The target is acireductone dioxygenase from Bacillus cereus: MAQIRIHEVNTRIENEVEVSKFLQEEGVLYEKWNISKLPPHLNENYSLTDENKAEILAVFSKEIADVSARRGYKAHDVISLSNSTPNLDELLINFQKEHHHTDDEVRFIVSGHGIFAIEGKDGTFFDVELEPGDLISVPENARHYFTLQDDRQVVAIRIFVTTEGWVPIY

The starting binder is a nanobody: QWQLVESGGGLVQAGGSLRLSCTASGFTLSNNLNGWYRQTAGNEREWVAFITRSGNINYADSVKGRFTISRDNAKNTVYLQMNSLKPEDTAVYYCATVIYDGFWFFSWGQGTPVTVSS

The predicted pose of the binder on its target:
Amino acid sequence: MAQIRIHEVNTRIENEVEVSKFLQEEGVLYEKWNISKLPPHLNENYSLTDENKAEILAVFSKEIADVSARRGYKAHDVISLSNSTPNLDELLINFQKEHHHTDDEVRFIVSGHGIFAIEGKDGTFFDVELEPGDLISVPENARHYFTLQDDRQVVAIRIFVTTEGWVPIY
Amino acid sequence: QWQLVESGGGLVQAGGSLRLSCTASGFTLSNNLNGWYRQTAGNEREWVAFITRSGNINYADSVKGRFTISRDNAKNTVYLQMNSLKPEDTAVYYCATVIYDGFWFFSWGQGTPVTVSS
């Protein structure tokens, strides 16, 4: 389950009900999907083929369809990042550039970990520390950036408002 | 316009068998991953089985050993053979195809109801 770290005061929110309430008040969609249904050969697999990506999407197709119907999302893909990813350090530097989008930024964590740093409504930043089974949607116009935890790896389903993907605004 | 149409659902006694079919029109099933899903009363729709483009097969734990997915490319049809049926298998069964055409999307059938009586 996701955990929150508030930057300015370095305070953590770890209780599930409190995390869900905090994110709801900040306009951040947060859901948990059943990660235990993932076939073992797809779990912790950071060298996914296109066929593996289709398999991951097939396992979670209902959850993708439901959230997409509620929120008007139109497209999705699967990404994998690890130390085997070409130019990982450059990618992480780019992801860590503070920005916002005209559209929701939506990710579901399949394996590994991710961190979204999000500017709250009061102008202070907080981290959302994500683990397998966590779905997050960062609302349009919320300033944010993304990075990895110390394990430097993640597999995620990305979900997009349009087929053109995300367009960052700095 | 392409479609997926399920058939073969119905009423069956516990321990019995049914074979579901899903036939595509307007596109070729074997170019894509094909899956079966089910939605029980009061629950979310859940994944049951898939067969990939290359023929690799996976099942949800709840159906392993009882259900078999297969594909007949000449008939453009994917099947779900359901054996040793239990009342818990009562659901509406849907087929779907995962398609890549510059982006990933799903095509769904209308569903075929299965009732397993005790």

The target's site combines a helical stretch from Asp50 to Ala65, strand residues including Ala75, His76 and Phe160, and nearby loops. Numbering is sequential along each chain. All structures and outcomes are computed estimates, presumably reasonable but unmeasured. Each round mutates the parent sequence, the best binder so far.

Problem: Would tyrosine, isoleucine and arginine in place of Asn58, Val98 and Asp101, respectively, favor binding?

Solution: No, predicted binding is about the same, so the parent stays. Ile98 in CDR3 still touches target Leu57 and Ala58, Tyr58 meets target His41, and Arg101 finds no steady partner.

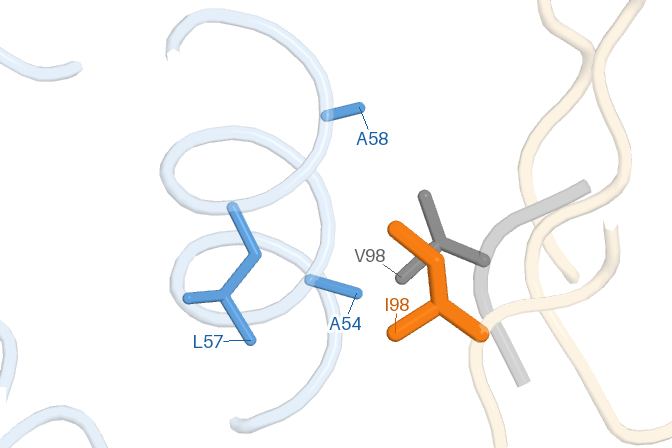
Isoleucine (orange) in place of Val98 (gray), with target Ala54, Leu57 and Ala58 (blue). Only one of the repeated predictions is pictured each time, with dashes for its possible hydrogen bonds; only those that persist from model to model count as bonds in the text.

Problem: Are histidine, asparagine and tryptophan in place of Arg53, Phe103 and Phe106 an upgrade?

Solution: No, a predicted downgrade. The parent's Phe106 rests against target Leu57 and Ile64, where tryptophan may be too bulky, but the variant cannot be placed reliably.

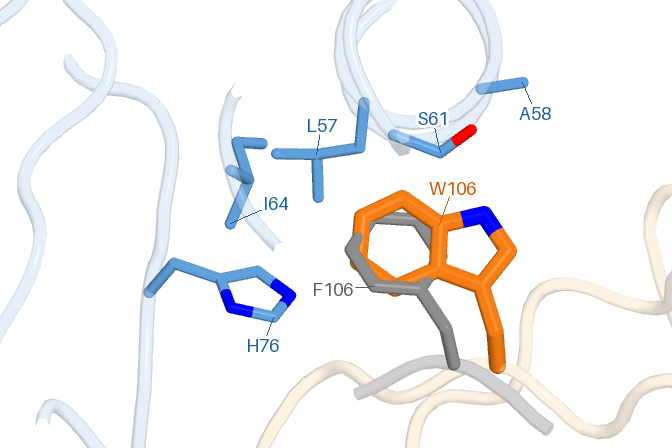
Tryptophan in place of Phe106, with target Leu57, Ser61 and Ile64.

Problem: With leucines in place of Val98, Phe103 and Phe105, does binding match, exceed or fall short of the parent's?

Solution: It is predicted to fall far short. Its docking is uncertain; reshaping three hydrophobic CDR3 residues may spoil the loop's fit.

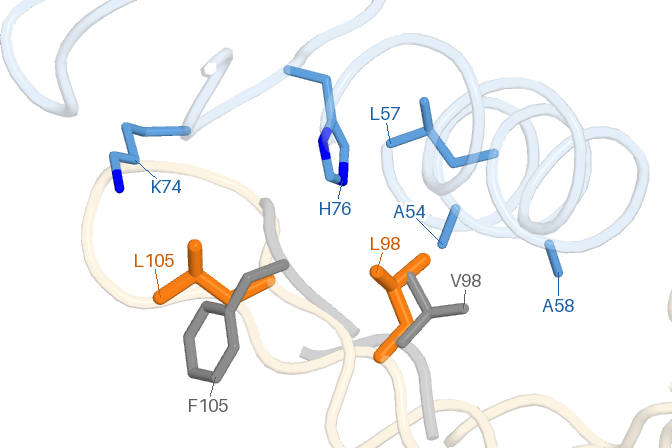
Leucines in place of Val98 and Phe105, with target Leu57 and His76.

Problem: Should lysine and isoleucine in place of Asn56 and Val98 change binding?

Solution: They leave predicted binding intact, and the parent stays. CDR2 position 56 trades a hydrogen bond to target Glu51 for one to target His41 and a salt bridge with target Glu55.

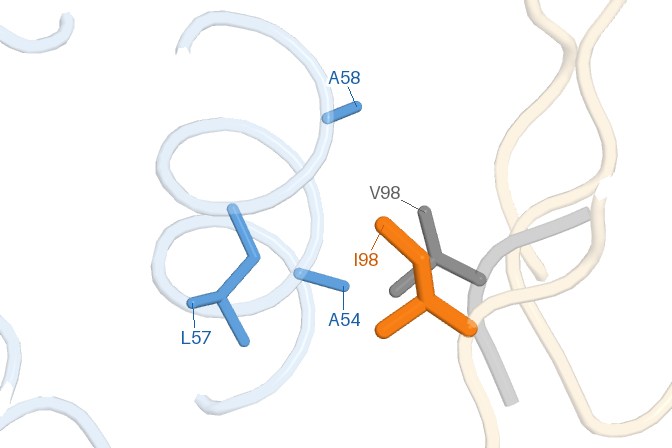
Isoleucine in place of Val98, with target Leu57 and Ala58.

Problem: Is binding preserved with methionine, tyrosine and proline in place of Leu33, Asn58 and Trp104?

Solution: No, predicted binding drops sharply. The parent's Trp104 backbone hydrogen-bonds to target His76. Proline lacks both the aromatic ring and a backbone NH, a plausible cause, though the structure is unreliable.

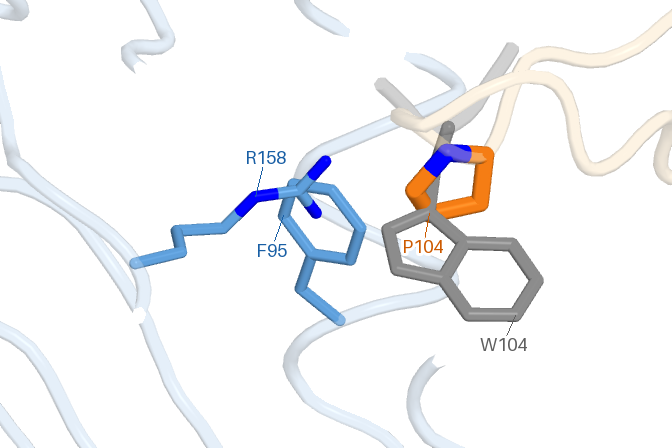
Proline in place of Trp104, with the parent overlaid on the new pose and target Phe95 and Arg158.

Problem: Do asparagine, leucine and phenylalanine in place of Thr52, Asn58 and Val98 make the binder stick better?

Solution: No, predicted binding is much worse. No dependable pose emerges, but phenylalanine may crowd the target helix that Val98 touches.

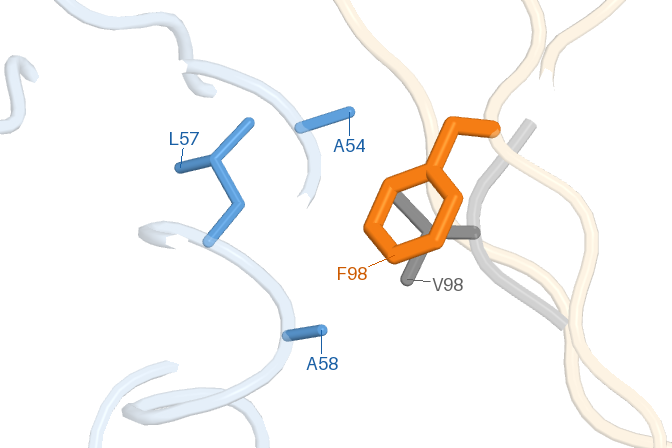
Phenylalanine in place of Val98, with target Ala54, Leu57 and Ala58.

Problem: True or false: isoleucine in place of Val98, with tyrosines in place of Phe103 and Trp104, favors binding?

Solution: False; predicted binding holds level, and the parent stays. Tyr103 and Tyr104 hydrogen-bond to the target backbone at Thr163 and Asp50, respectively, without evident benefit.

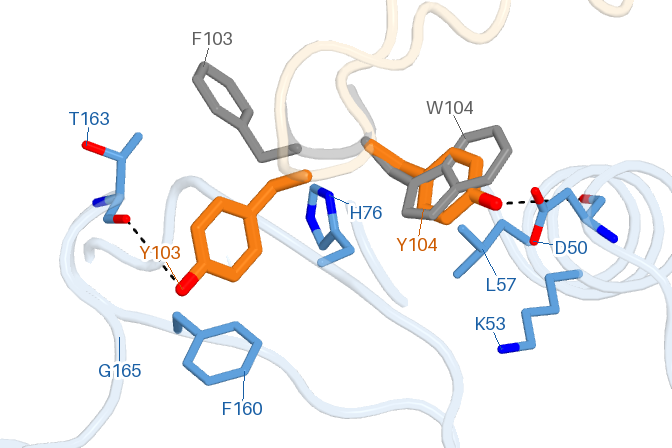
Tyrosines in place of Phe103 and Trp104, with target Asp50, His76 and Thr163.

Problem: Are histidine and leucine in place of Thr52 and Phe103 an upgrade?

Solution: No, a predicted sideways move, which is not kept. Position 52 shifts its hydrogen bond from target Glu51 to Glu55, while leucine maintains contact with target Thr163.

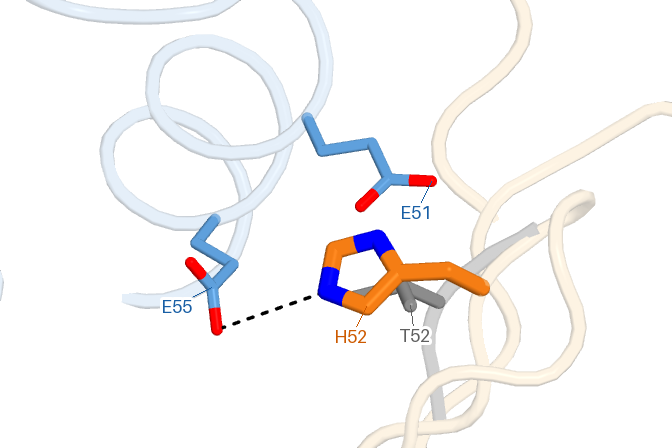
Histidine in place of Thr52, with target Glu51 and Glu55.

Problem: With isoleucine, leucine and glutamine in place of Val98, Phe103 and Phe106, how does binding compare with the parent's?

Solution: It is predicted to exceed it, making this the new parent sequence. Gln106 gives up hydrophobic contact with target Leu57 and Ile64 but hydrogen-bonds to the backbone of target Ser61, as phenylalanine's ring cannot. Leu103 adds packing against target Ala75 and Phe160. No mutation earns the credit alone.

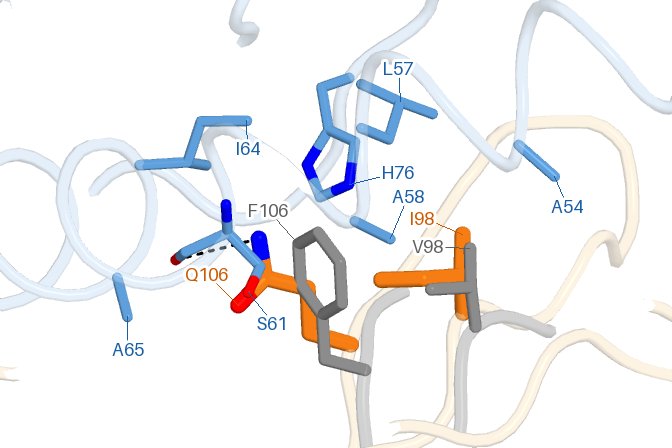
Isoleucine and glutamine in place of Val98 and Phe106, with target Leu57, Ser61 and His76.

Problem: Should tyrosines in place of Asn32 and Trp104, with phenylalanine in place of Gln106, change binding?

Solution: Yes, the prediction is far worse. The pose is doubtful, but since Tyr104 is tolerated earlier, suspicion falls on Tyr32 or the loss of glutamine's hydrogen bond.

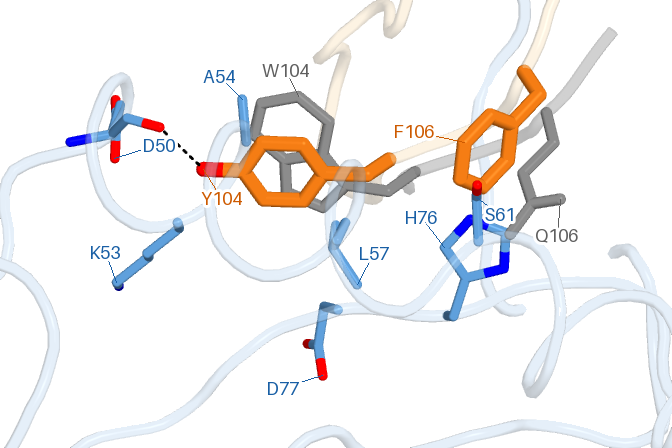
Tyrosine and phenylalanine in place of Trp104 and Gln106, with target Ser61 and His76.

Problem: Is binding preserved with serine, glycine and tyrosine in place of Arg53, Leu103 and Trp104?

Solution: No, predicted binding is reduced. Lacking a side chain, glycine loses leucine's packing against target Ala75, Phe160 and Thr163, which probably contributes.

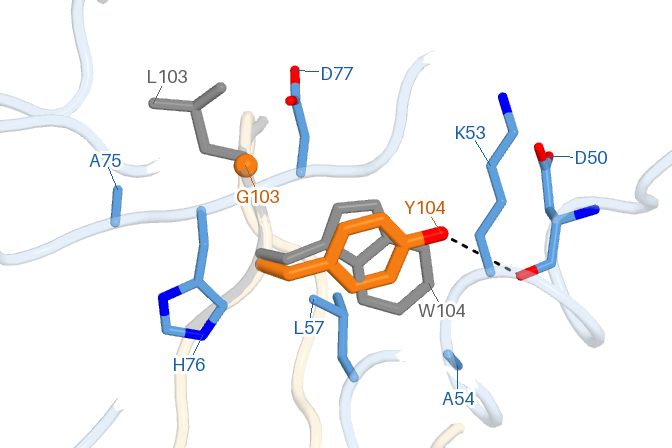
Glycine and tyrosine in place of Leu103 and Trp104, with target Ala75 and His76.

Problem: Do arginine and serine in place of Asn56 and Leu103 make the binder stick better?

Solution: No, predicted binding stays roughly level, and neither is kept. Arg56 forms salt bridges with target Glu51 and Glu55, perhaps offsetting leucine's lost packing as Ser103 meets target Trp166 instead.

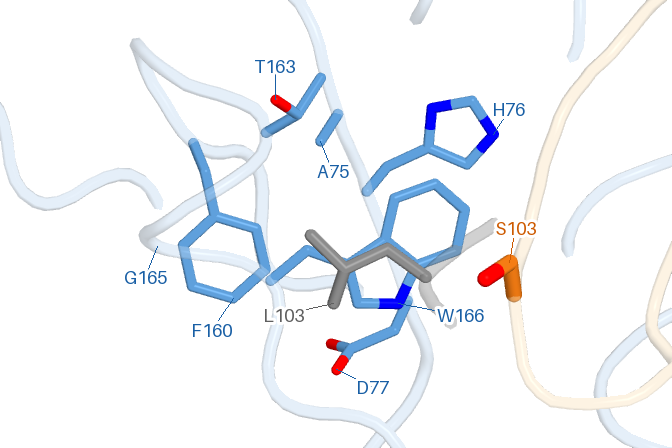
Serine in place of Leu103, with target Ala75, Phe160 and Trp166.

Problem: True or false: lysine and tyrosine in place of Asn56 and Trp104 favor binding?

Solution: True, as modelled, and both carry forward. Where Asn56 only grazes the target, Lys56 forms a salt bridge with target Glu55. Tyr104 keeps tryptophan's packing and adds a hydrogen bond to the backbone of target Asp50. Both appear earlier without a gain, so context seems to matter.

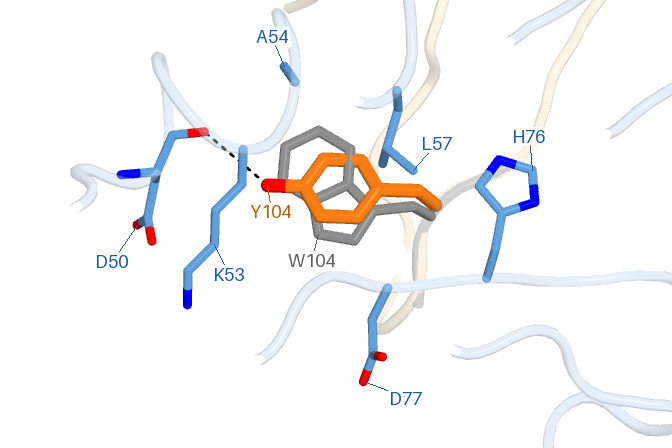
Tyrosine in place of Trp104, with target Asp50, Leu57 and His76.

Problem: Are histidine, arginine and glutamine in place of Thr52, Asp101 and Phe105 an upgrade?

Solution: Yes, a large predicted upgrade, giving a new parent sequence. The contacts do not explain it: His52 loses threonine's hydrogen bond to target Glu51, Gln105 retains only target Ala75, and Arg101 has no steady partner. Added positive charge might suit this acidic site, although Arg101 brings no gain in the first round's combination.

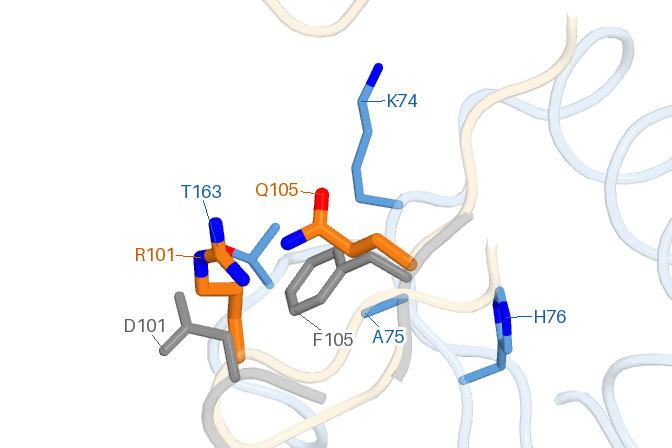
Arginine and glutamine in place of Asp101 and Phe105, with target Lys74, Ala75 and Thr163.

Problem: With threonine in place of His52 and phenylalanines in place of Leu103 and Gln106, does binding match, exceed or trail the parent's?

Solution: It is predicted to trail badly. No trustworthy pose results, but phenylalanine cannot reproduce glutamine's hydrogen bonds to target Ser61 and His76, which may matter.

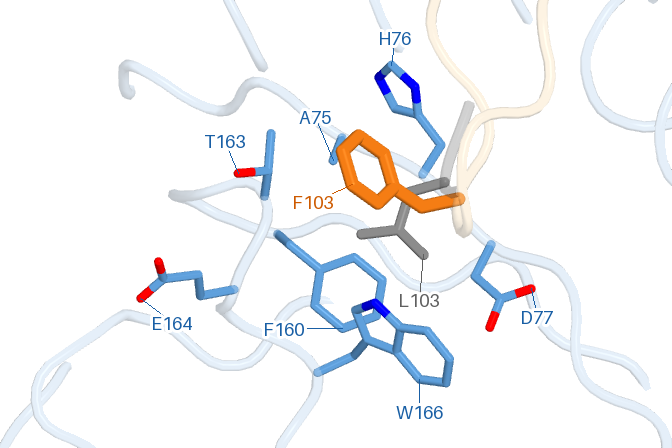
Phenylalanine in place of Leu103, with target Ala75, Asp77 and Phe160.

Problem: Should lysine, tyrosine and histidine in place of Leu33, Lys56 and Asn58 change binding?

Solution: Yes, predicted binding worsens greatly. In the parent, Leu33 of CDR1 covers target Ala54 and Ala58. Burying a charge there could be costly, though the variant's placement is uncertain.

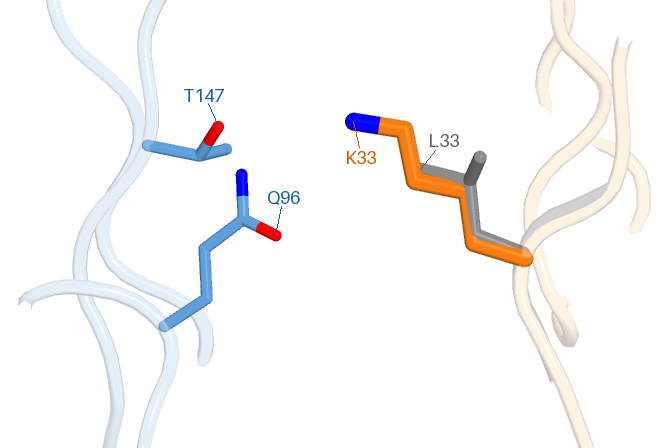
Lysine in place of Leu33, with the parent overlaid on the new pose and target Gln96 and Thr147.

Problem: Is binding preserved with methionine, tyrosine and phenylalanine in place of Phe50, Ser54 and Leu103?

Solution: No, predicted binding is greatly reduced. The parent's Phe50 lies against target Ala58 and Val59, and its Ser54 hydrogen-bonds to target Glu51. Both interactions may suffer, but the model is too uncertain to tell.

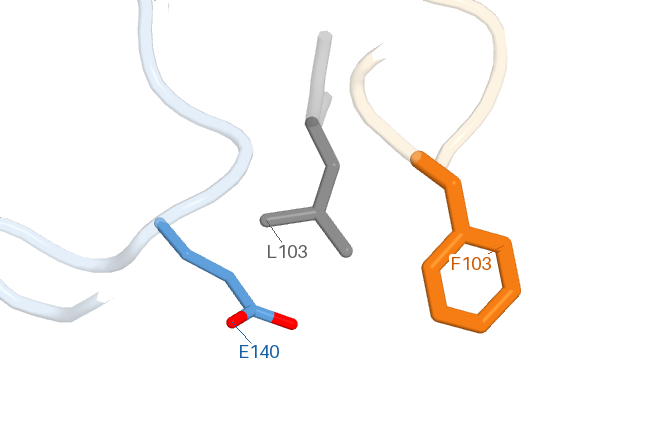
Phenylalanine in place of Leu103, with the parent overlaid on the new pose and target Glu140.

Problem: Do serine and tyrosine in place of Asn58 and Ile98 make the binder stick better?

Solution: No, predicted binding is far worse. Without a reliable pose, one can only infer that tyrosine crowds target Leu57 and Ala58, or that serine misses asparagine's hydrogen bond to target Glu55.

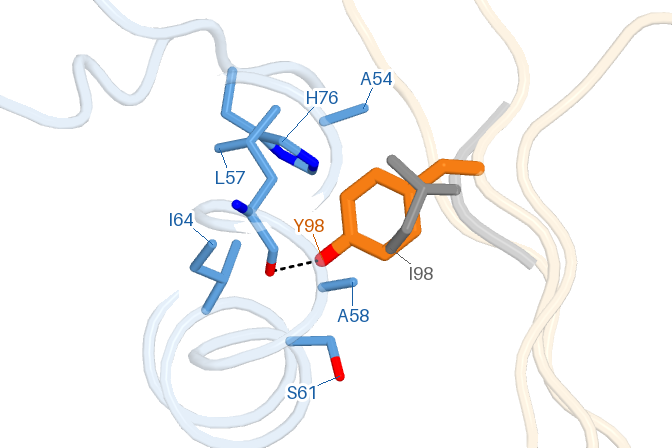
Tyrosine in place of Ile98, with target Leu57, Ala58 and Ser61.

The best design, from round fourteen, is predicted to bind far better than the start: QWQLVESGGGLVQAGGSLRLSCTASGFTLSNNLNGWYRQTAGNEREWVAFIHRSGKINYADSVKGRFTISRDNAKNTVYLQMNSLKPEDTAVYYCATIIYRGLYQQSWGQGTPVTVSS

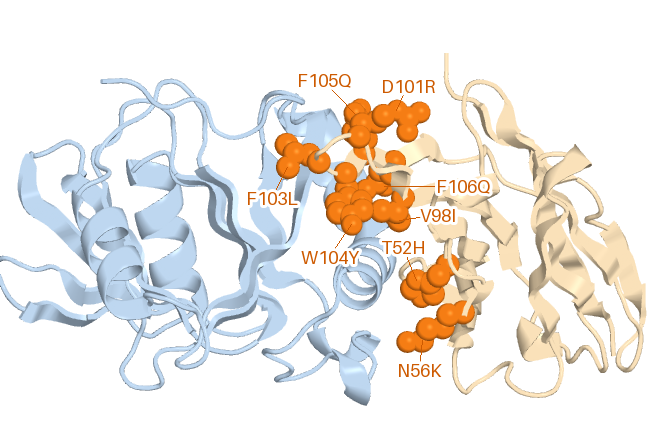
The final complex, with the target pale blue, the binder pale orange and mutated side chains as orange spheres.

The predictions favor a hydrophobic center against the target helix: binder Leu33, Phe50 and a compact branched side chain at 98. In CDR3, they favor leucine at 103 against target Ala75 and Phe160, an aromatic residue at 104 whose backbone pairs with target His76, and glutamine at 106 to hydrogen-bond with target Ser61. Polar CDR2 residues at 52, 54 and 58 suit target Glu51 and Glu55. Binder Lys56 is supported together with Tyr104, and His52, Arg101 and Gln105 only as a group.

The predictions argue against aromatic residues at binder position 98, lysine at 33, glycine at 103, proline at 104 and a return to phenylalanine at 106, though each warning rests on mutations made in combination.